Designing a minibinder against a Prevotella Knr4/Smi1-like protein

The target is a Knr4/Smi1-like domain-containing protein from Prevotella.

Target sequence: MINYQITNSAPPITEADILDLEHKIGFCLPADIRNFYLKHNGGKVEEGDRSVYLDDSENEYTLKYIAPIKHSVSSSQYTVEKLWHTFTVEKCLIQKKHIPFAIDGGGFPYCYDAETGHILFANLEHYDNKEDMMELVAKSLTDFINGMKTEEEAFE

Starting binder sequence: MTPEEKQAFFEEIFRQRRELLAAGPTRRSLRFDKYLRRRYVHFKLNGPTNDEDEILRKLNRAKQ

Computed backbone of the complex, before any changes:
């Protein structure tokens, strides 16, 4: 059960909007990420929001926004469709199975791996070695979202 | 801003980051270092964007 706590969401979307995304990427969204977006269409992190994930090794993963589907609500946010096209087709930096659904503070994507349901971070500092570029962050979308802490909580 | 101007901007910010880290790394300065490296890679991959004010604000916070 996802406990999403980001206050600045894009307009809601429908199953038809999900289908449009699926046609663009060429495969069906797994149920958990599809249902997540039907309830919460992205969001831009504001001060005080839960925006820091600490993995088991205490690596810090920050969140700038969860990318919306269909609706870009500000000039600094890209949609999932745009991110997927940019990173898979235009730049060839990630595999087509990787759904870039979120962006860190520096502009690098968090990806949902459609084959495993794992949440990966694409550390583009290592773009020359794609095996080293993809870092496992969380084993599920639920773990990733529910594990987010405020900056105060994460760094106390 | 042209790519050349943006490169010069980053070089100045890298200089200030080096001074900040030489004064003794802190959690804030290490966080800024990570952020800055990623913005630079983003610039090299995508060209210049309008992020100078954001970068300067984060640098100033890291100096606290």
């Amino acid at each position: 059960m996802i406990n999403y706590q980001i206050t600045n969401s894009a307009p809601p979307i429908t199953e038809a909007d999900i289908l449009d995304l699926e046609h663009k990427i060429g495969f069906c969204l797994p149920a958990d990420i599809r249902n997540f977006y039907l309830k919460h269409n992205g969001g831009k992190v504001e001060e005080g929001d839960r925006s820091v994930y600490l993995d088991d090794s205490e690596n810090e993963y920050t969140l700038k926004y969860i990318a919306p589907i269909k609706h870009s609500v500000s000039s600094s946010q890209y949609t999932v469709e745009k991110l997927w096209h940019t990173f898979t087709v235009e730049k060839c930096l990630i595999q087509k199975k990787h759904i870039p659904f979120a962006i860190d503070g520096g502009g690098f994507p968090y990806c949902y791996d459609a084959e495993t349901g794992h949440i990966l971070f694409a550390n583009l500092e290592h773009y020359d070695n794609k095996e080293d570029m993809m870092e496992l962050v969380a084993k599920s979308l639920t773990d990733f979202i529910n594990g987010m802490k405020t900056e105060e909580e994460a760094f106390e | 801003m042209t790519p050349e101007e943006k490169q010069a901007f980053f070089e100045e910010i890298f200089r200030q980051r080096r001074e900040l880290l030489a004064a003794g790394p802190t959690r804030r300065s290490l966080r800024f270092d990570k952020y800055l490296r990623r913005r630079y890679v983003h610039f090299k991959l995508n060209g210049p964007t309008n992020d100078e004010d954001e970068i300067l604000r984060k640098l100033n916070r890291a100096k606290q």

Every structure and binding outcome here is a prediction, with no experimental measurement behind it.

What does R27V+R38L+L45Y do to the starting binder? The step is computed to be unfavorable, so the start remains the running best. Binder R27 originally forms a salt bridge with target E60, and binder R38 with target D104 and E125, pairings that valine and leucine cannot make. Lost charge is a plausible cause, but the variant cannot be placed reliably on the target, so its contacts are unknown.

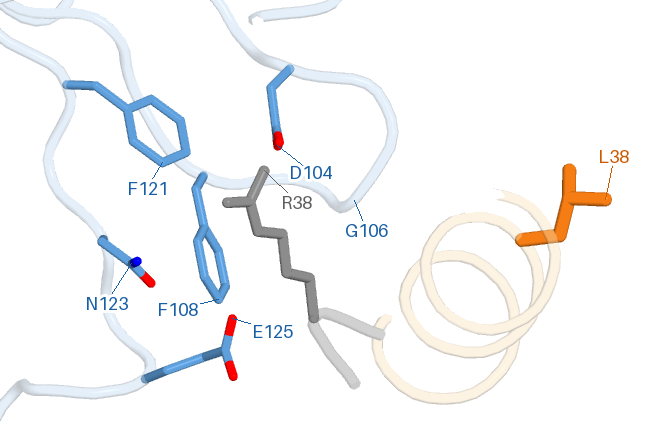
R38L overlaid on the earlier design's pose, with the old side chain gray, the new one orange, and target residues including D104, F108 and E125 blue. Only one of the repeated predictions is pictured each time, with dashes for its possible hydrogen bonds; the description keeps to bonds found in a majority of the models.

How does R27Y+K34N+Y35T+R38L compare with the start? It too is computed to be unfavorable and is dropped. The same two arginines go, and threonine replaces the binder Y35 ring that lies against target G105. No dependable bound structure emerges, though the shared loss of arginines hints that the target's acidic residues need partners.

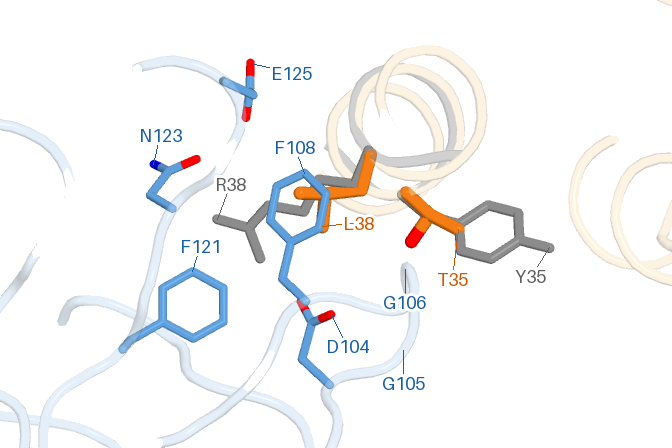
R38L and Y35T overlaid on the earlier design's pose, near target D104, G105, F108 and E125.

What about K34Y+R39I+L45I? The computed effect is unfavorable, and the start stays. Binder K34 only grazes target E60, but binder R39 hydrogen-bonds to the backbone of target G106, and binder L45 rests against target L124. An isoleucine side chain cannot make that hydrogen bond, although the variant's placement is too uncertain to show what goes amiss.

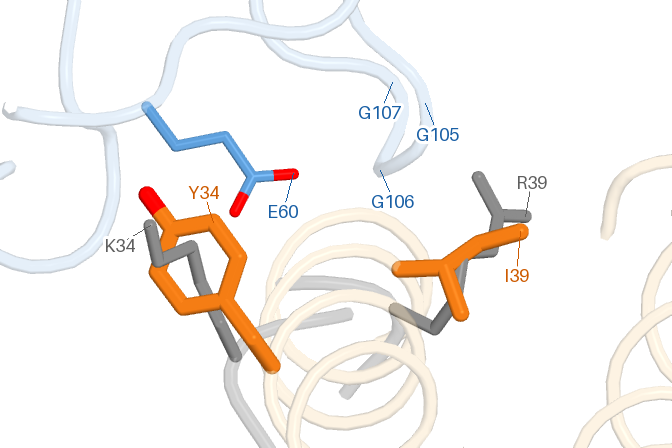
R39I and K34Y beside target E60, G105, G106 and G107.

What happens with V41T+N46F+K58F? This step is computed to be strongly favorable and becomes the running best. Binder N46 hardly reaches target K91, whereas F46 lies against both F87 and K91 of the target. Binder T41 keeps valine's contacts with target F108, L124 and E125, and position 58 has no lasting contact before or after. Binder L45 also gains target Y127, while binder R38 loses its contact with target G106 and its salt bridge to E125. An aromatic ring suits a neighboring phenylalanine and lysine's hydrocarbon stem, which may explain the gain, but no mutation is tested alone.

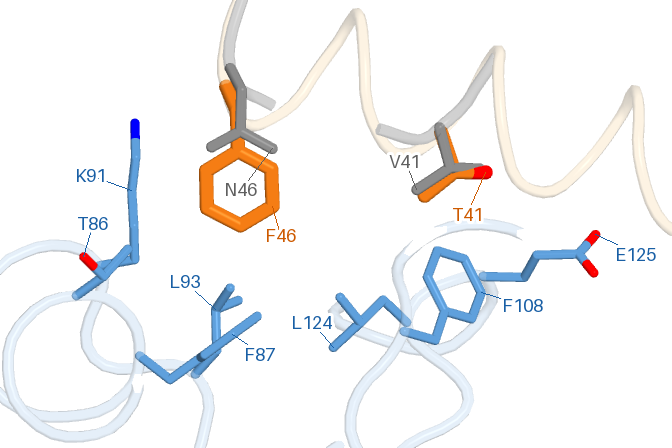
V41T and N46F among target F87, K91, F108, L124 and E125.

How does this running best respond to R31H+R37V+R38M+L45F? The change is computed to be strongly unfavorable and is discarded. Binder R31, R37 and R38 pair with target E60, E125 and D104, respectively, and none of their replacements carries a dependable positive charge. Stripping those salt bridges probably matters, though there is no reliable complex to confirm it.

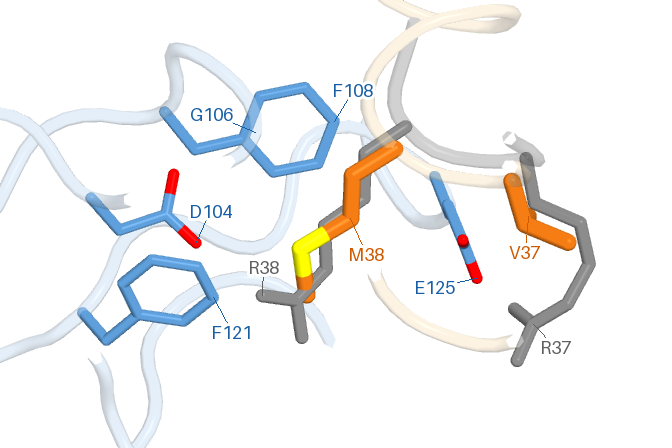
R38M and R37V near target D104, F108, F121 and E125.

Where does R31W+R39M+L45Q+F46I lead? It is computed to be highly unfavorable, leaving the running best in place. Binder W31 touches target T62, E151 and F155 but gives up the salt bridge to E60, and binder M39 loses the hydrogen bond to target G106. Binder Q45 and I46 keep only target Y127 and F87, respectively, letting go of K91 and L124. New contacts, including a hydrogen bond from binder Y35 to target T62, apparently do not compensate.

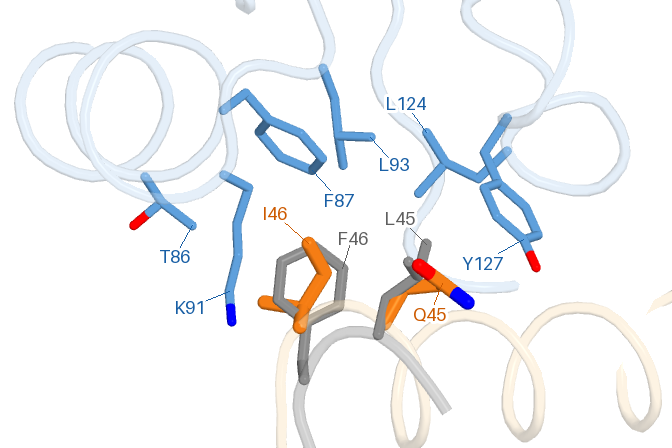
F46I and L45Q beside target F87, K91, L124 and Y127.

What is the effect of R31H+K34Y+T41F+H42I? The set is computed to be strongly unfavorable and is not kept. Target E60 loses both its salt bridge with binder R31 and its backbone hydrogen bond with binder K34. Binder I42 touches target F108 where histidine met G107. The larger binder F41 reaches target Y127, while binder L45 loses target L124 and Y127, suggesting that the ring displaces its neighbor.

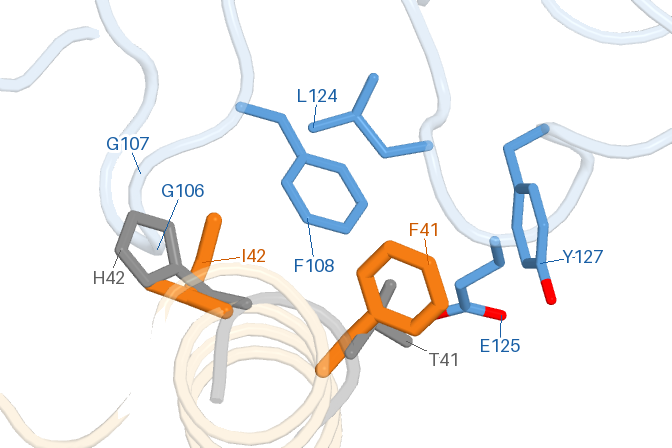
T41F and H42I near target G107, F108, L124 and Y127.

How does R31L+K34G+R38W fare? Its computed effect is very unfavorable, so the running best stands. The binder gives up the arginines that pair with target E60 and D104, and glycine tends to loosen a helix. Tryptophan may also be too bulky beside target F108 and F121, but without a trustworthy bound structure these remain inferences.

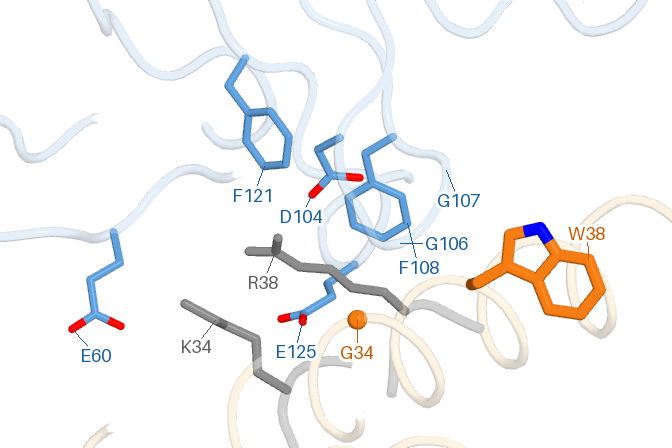
R38W and K34G with target E60, D104, F108 and F121.

What comes of R27I+R37Y+F46M+E54T? This combination is also computed to be strongly unfavorable and is set aside. Binder R27 and E54 only brush the target in the running best, whereas binder R37 pairs with target E125 and binder F46 lies against target F87 and K91. Those two have more to lose, but the variant has no clear placement, so the cause is unresolved.

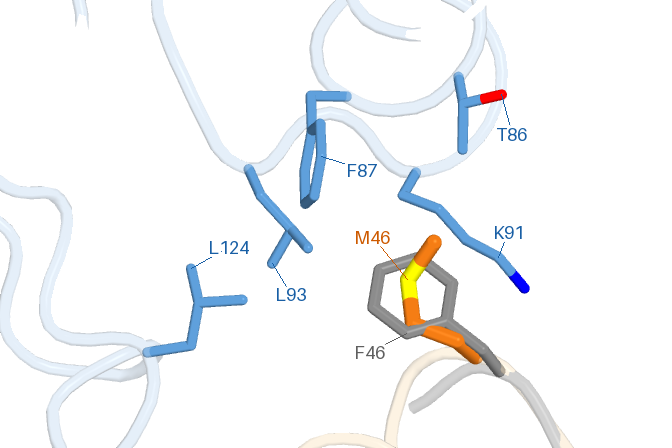
F46M near target T86, F87 and K91.

What does R37T+R39S+H42L change? It is computed to be strongly unfavorable, and the running best is retained. The short binder T37 and S39 scarcely reach target E125 and G106, losing a salt bridge and a backbone hydrogen bond. Binder L42 keeps target G107 and adds F108. Small polar groups seem poor substitutes for arginine's reach and charge, although the leucine may contribute.

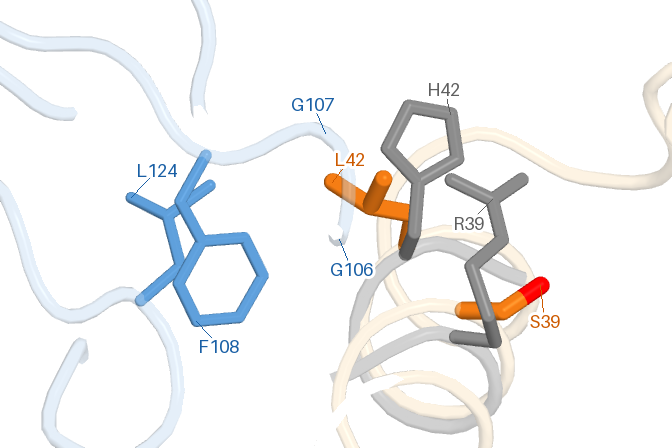
H42L and R39S beside target G106, G107 and F108.

What about F9R+R17K+R28E+D53P? The step is computed to be favorable, and all four mutations enter the running best. None of these positions has a steady target contact before or after. Elsewhere, binder R31 gains a salt bridge to target E151 and leaves target F155, which binder R27 now touches. An indirect effect on the binder's fold or charge is possible, but direct contacts do not explain the result.

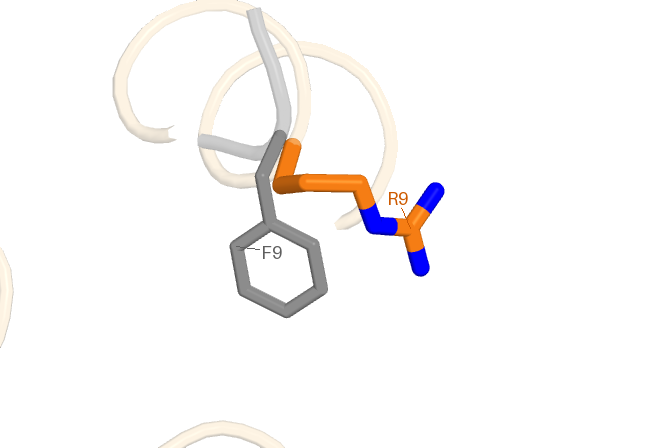
F9R on the binder, with no target residue close enough to be drawn.

How does the updated running best take R31Y+Y35H+R38I+T41R? The result is computed to be highly unfavorable, and the variant is dropped. It removes binder R31, paired with target E60 and E151, and binder R38, paired with target D104. It also alters the ring lying on target G105 and G106. A new arginine at binder position 41 evidently does not rescue the set, and the new contacts cannot be assigned reliably.

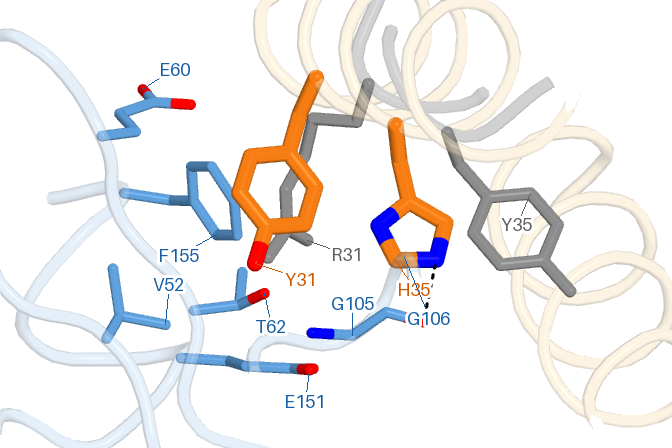
R31Y and Y35H near target E60, G105, G106 and E151.

What follows from Y35F+R38K+F46M? This step is computed to be about neutral, so the running best is unchanged. Binder F35 still covers target G105 and G106, suggesting that the hydroxyl is dispensable. Binder K38 keeps the salt bridge to target D104 and the contact with F108, trading F121 for G106. Binder M46 meets target T86, F87 and K91 just as F46 does, and binder E54 gains a salt bridge to target K64. Similar chemistry appears to be tolerated, which makes F46M a less likely cause of the earlier loss involving it.

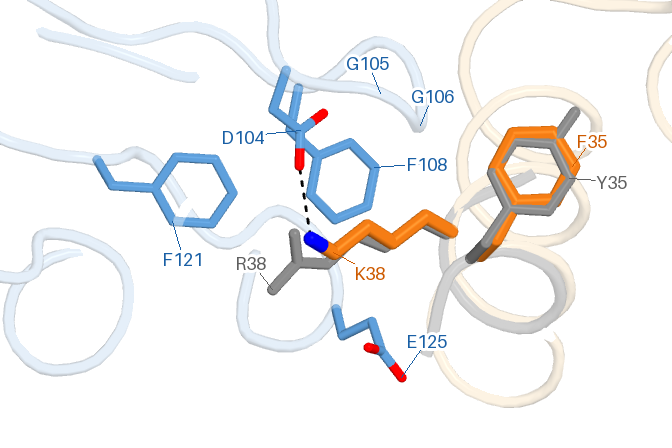
R38K and Y35F among target D104, G105, G106 and F108.

How does K17A+T41V+K44R+F58K turn out? The computed outcome is essentially unchanged, and the mutations are not adopted. Binder V41 touches target F108, L124 and E125 as threonine does, the other three positions make no lasting contact, and binder R38 regains its salt bridge to target E125. Because this step reverses V41T and K58F at little apparent cost, it points to N46F as the likely main source of their shared gain.

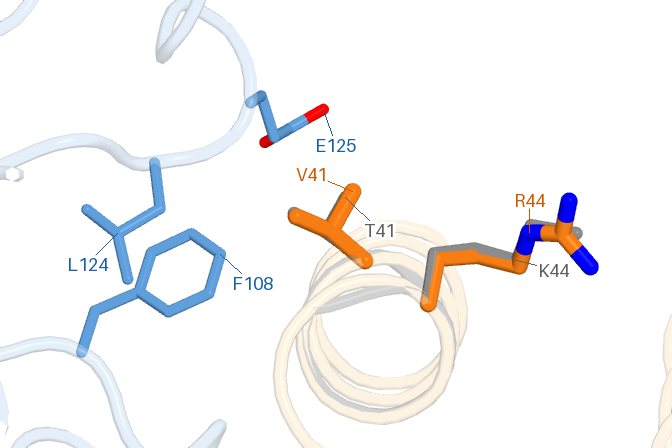
T41V and K44R with target F108, L124 and E125.

What does R18D+E19A+N60R do? It is computed to be roughly neutral, and the running best stays. These positions, in the binder's first and third helices, do not engage the target steadily in either form, which fits their tolerance of altered charge.

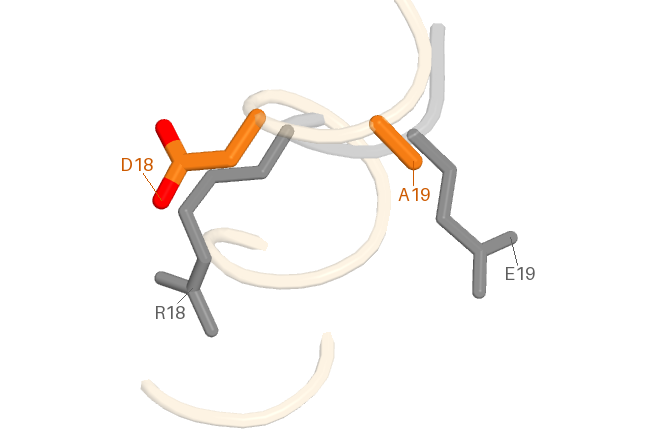
R18D and E19A on the binder, with no target residue near enough to be drawn.

What happens with R27D+R31A+R37M+L45F? The step is computed to be strongly unfavorable and is not carried forward. Binder R31 and R37 take with them the salt bridges to target E60, E151 and E125, and aspartate at binder position 27 may be repelled by that acidic surface. Phenylalanine also enlarges the side chain that sits against target L124 and Y127. The bound arrangement is uncertain, and these effects cannot be separated.

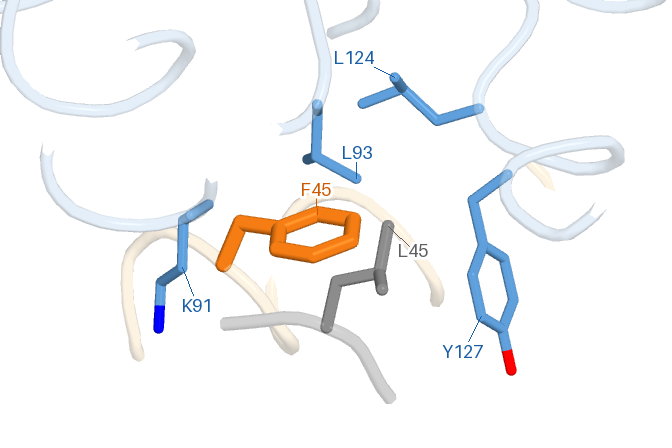
L45F near target K91, L93, L124 and Y127.

The best design overall combines V41T+N46F+K58F with F9R+R17K+R28E+D53P. It is computed to be far more favorable than the start, and its interface is predicted with confidence.

Final binder sequence: MTPEEKQARFEEIFRQKRELLAAGPTRESLRFDKYLRRRYTHFKLFGPTNDEPEILRFLNRAKQ

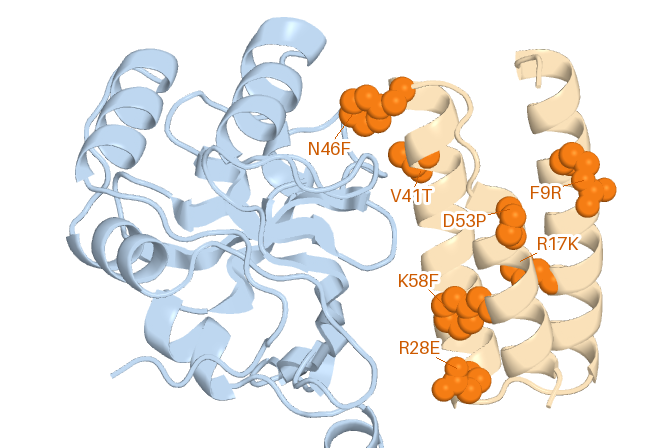
The whole final complex, with the target pale blue, the binder pale orange, and side chains that differ from the start as orange spheres.

The predictions favor a binder whose second helix offers long, positively charged side chains to the target's acidic residues: binder R31 to target E60 and E151, binder R37 to target E125, and arginine or lysine at binder position 38 to target D104. Over the target's glycine stretch, G105 to G107, they favor tyrosine or phenylalanine at binder position 35, R39 for its hydrogen bond to the target backbone, and retention of H42.

Farther along that helix, they favor a compact threonine or valine at binder position 41 against target F108, L124 and E125, leucine at 45 against target L124 and Y127, and phenylalanine or methionine at 46 against target T86, F87 and K91. Positions away from the interface allow more variety. The main thing to avoid is trading interface arginines for uncharged residues: every step that does so is computed to be unfavorable, though always alongside other mutations. Bulkier side chains at binder positions 41 and 45 deserve caution on the same terms.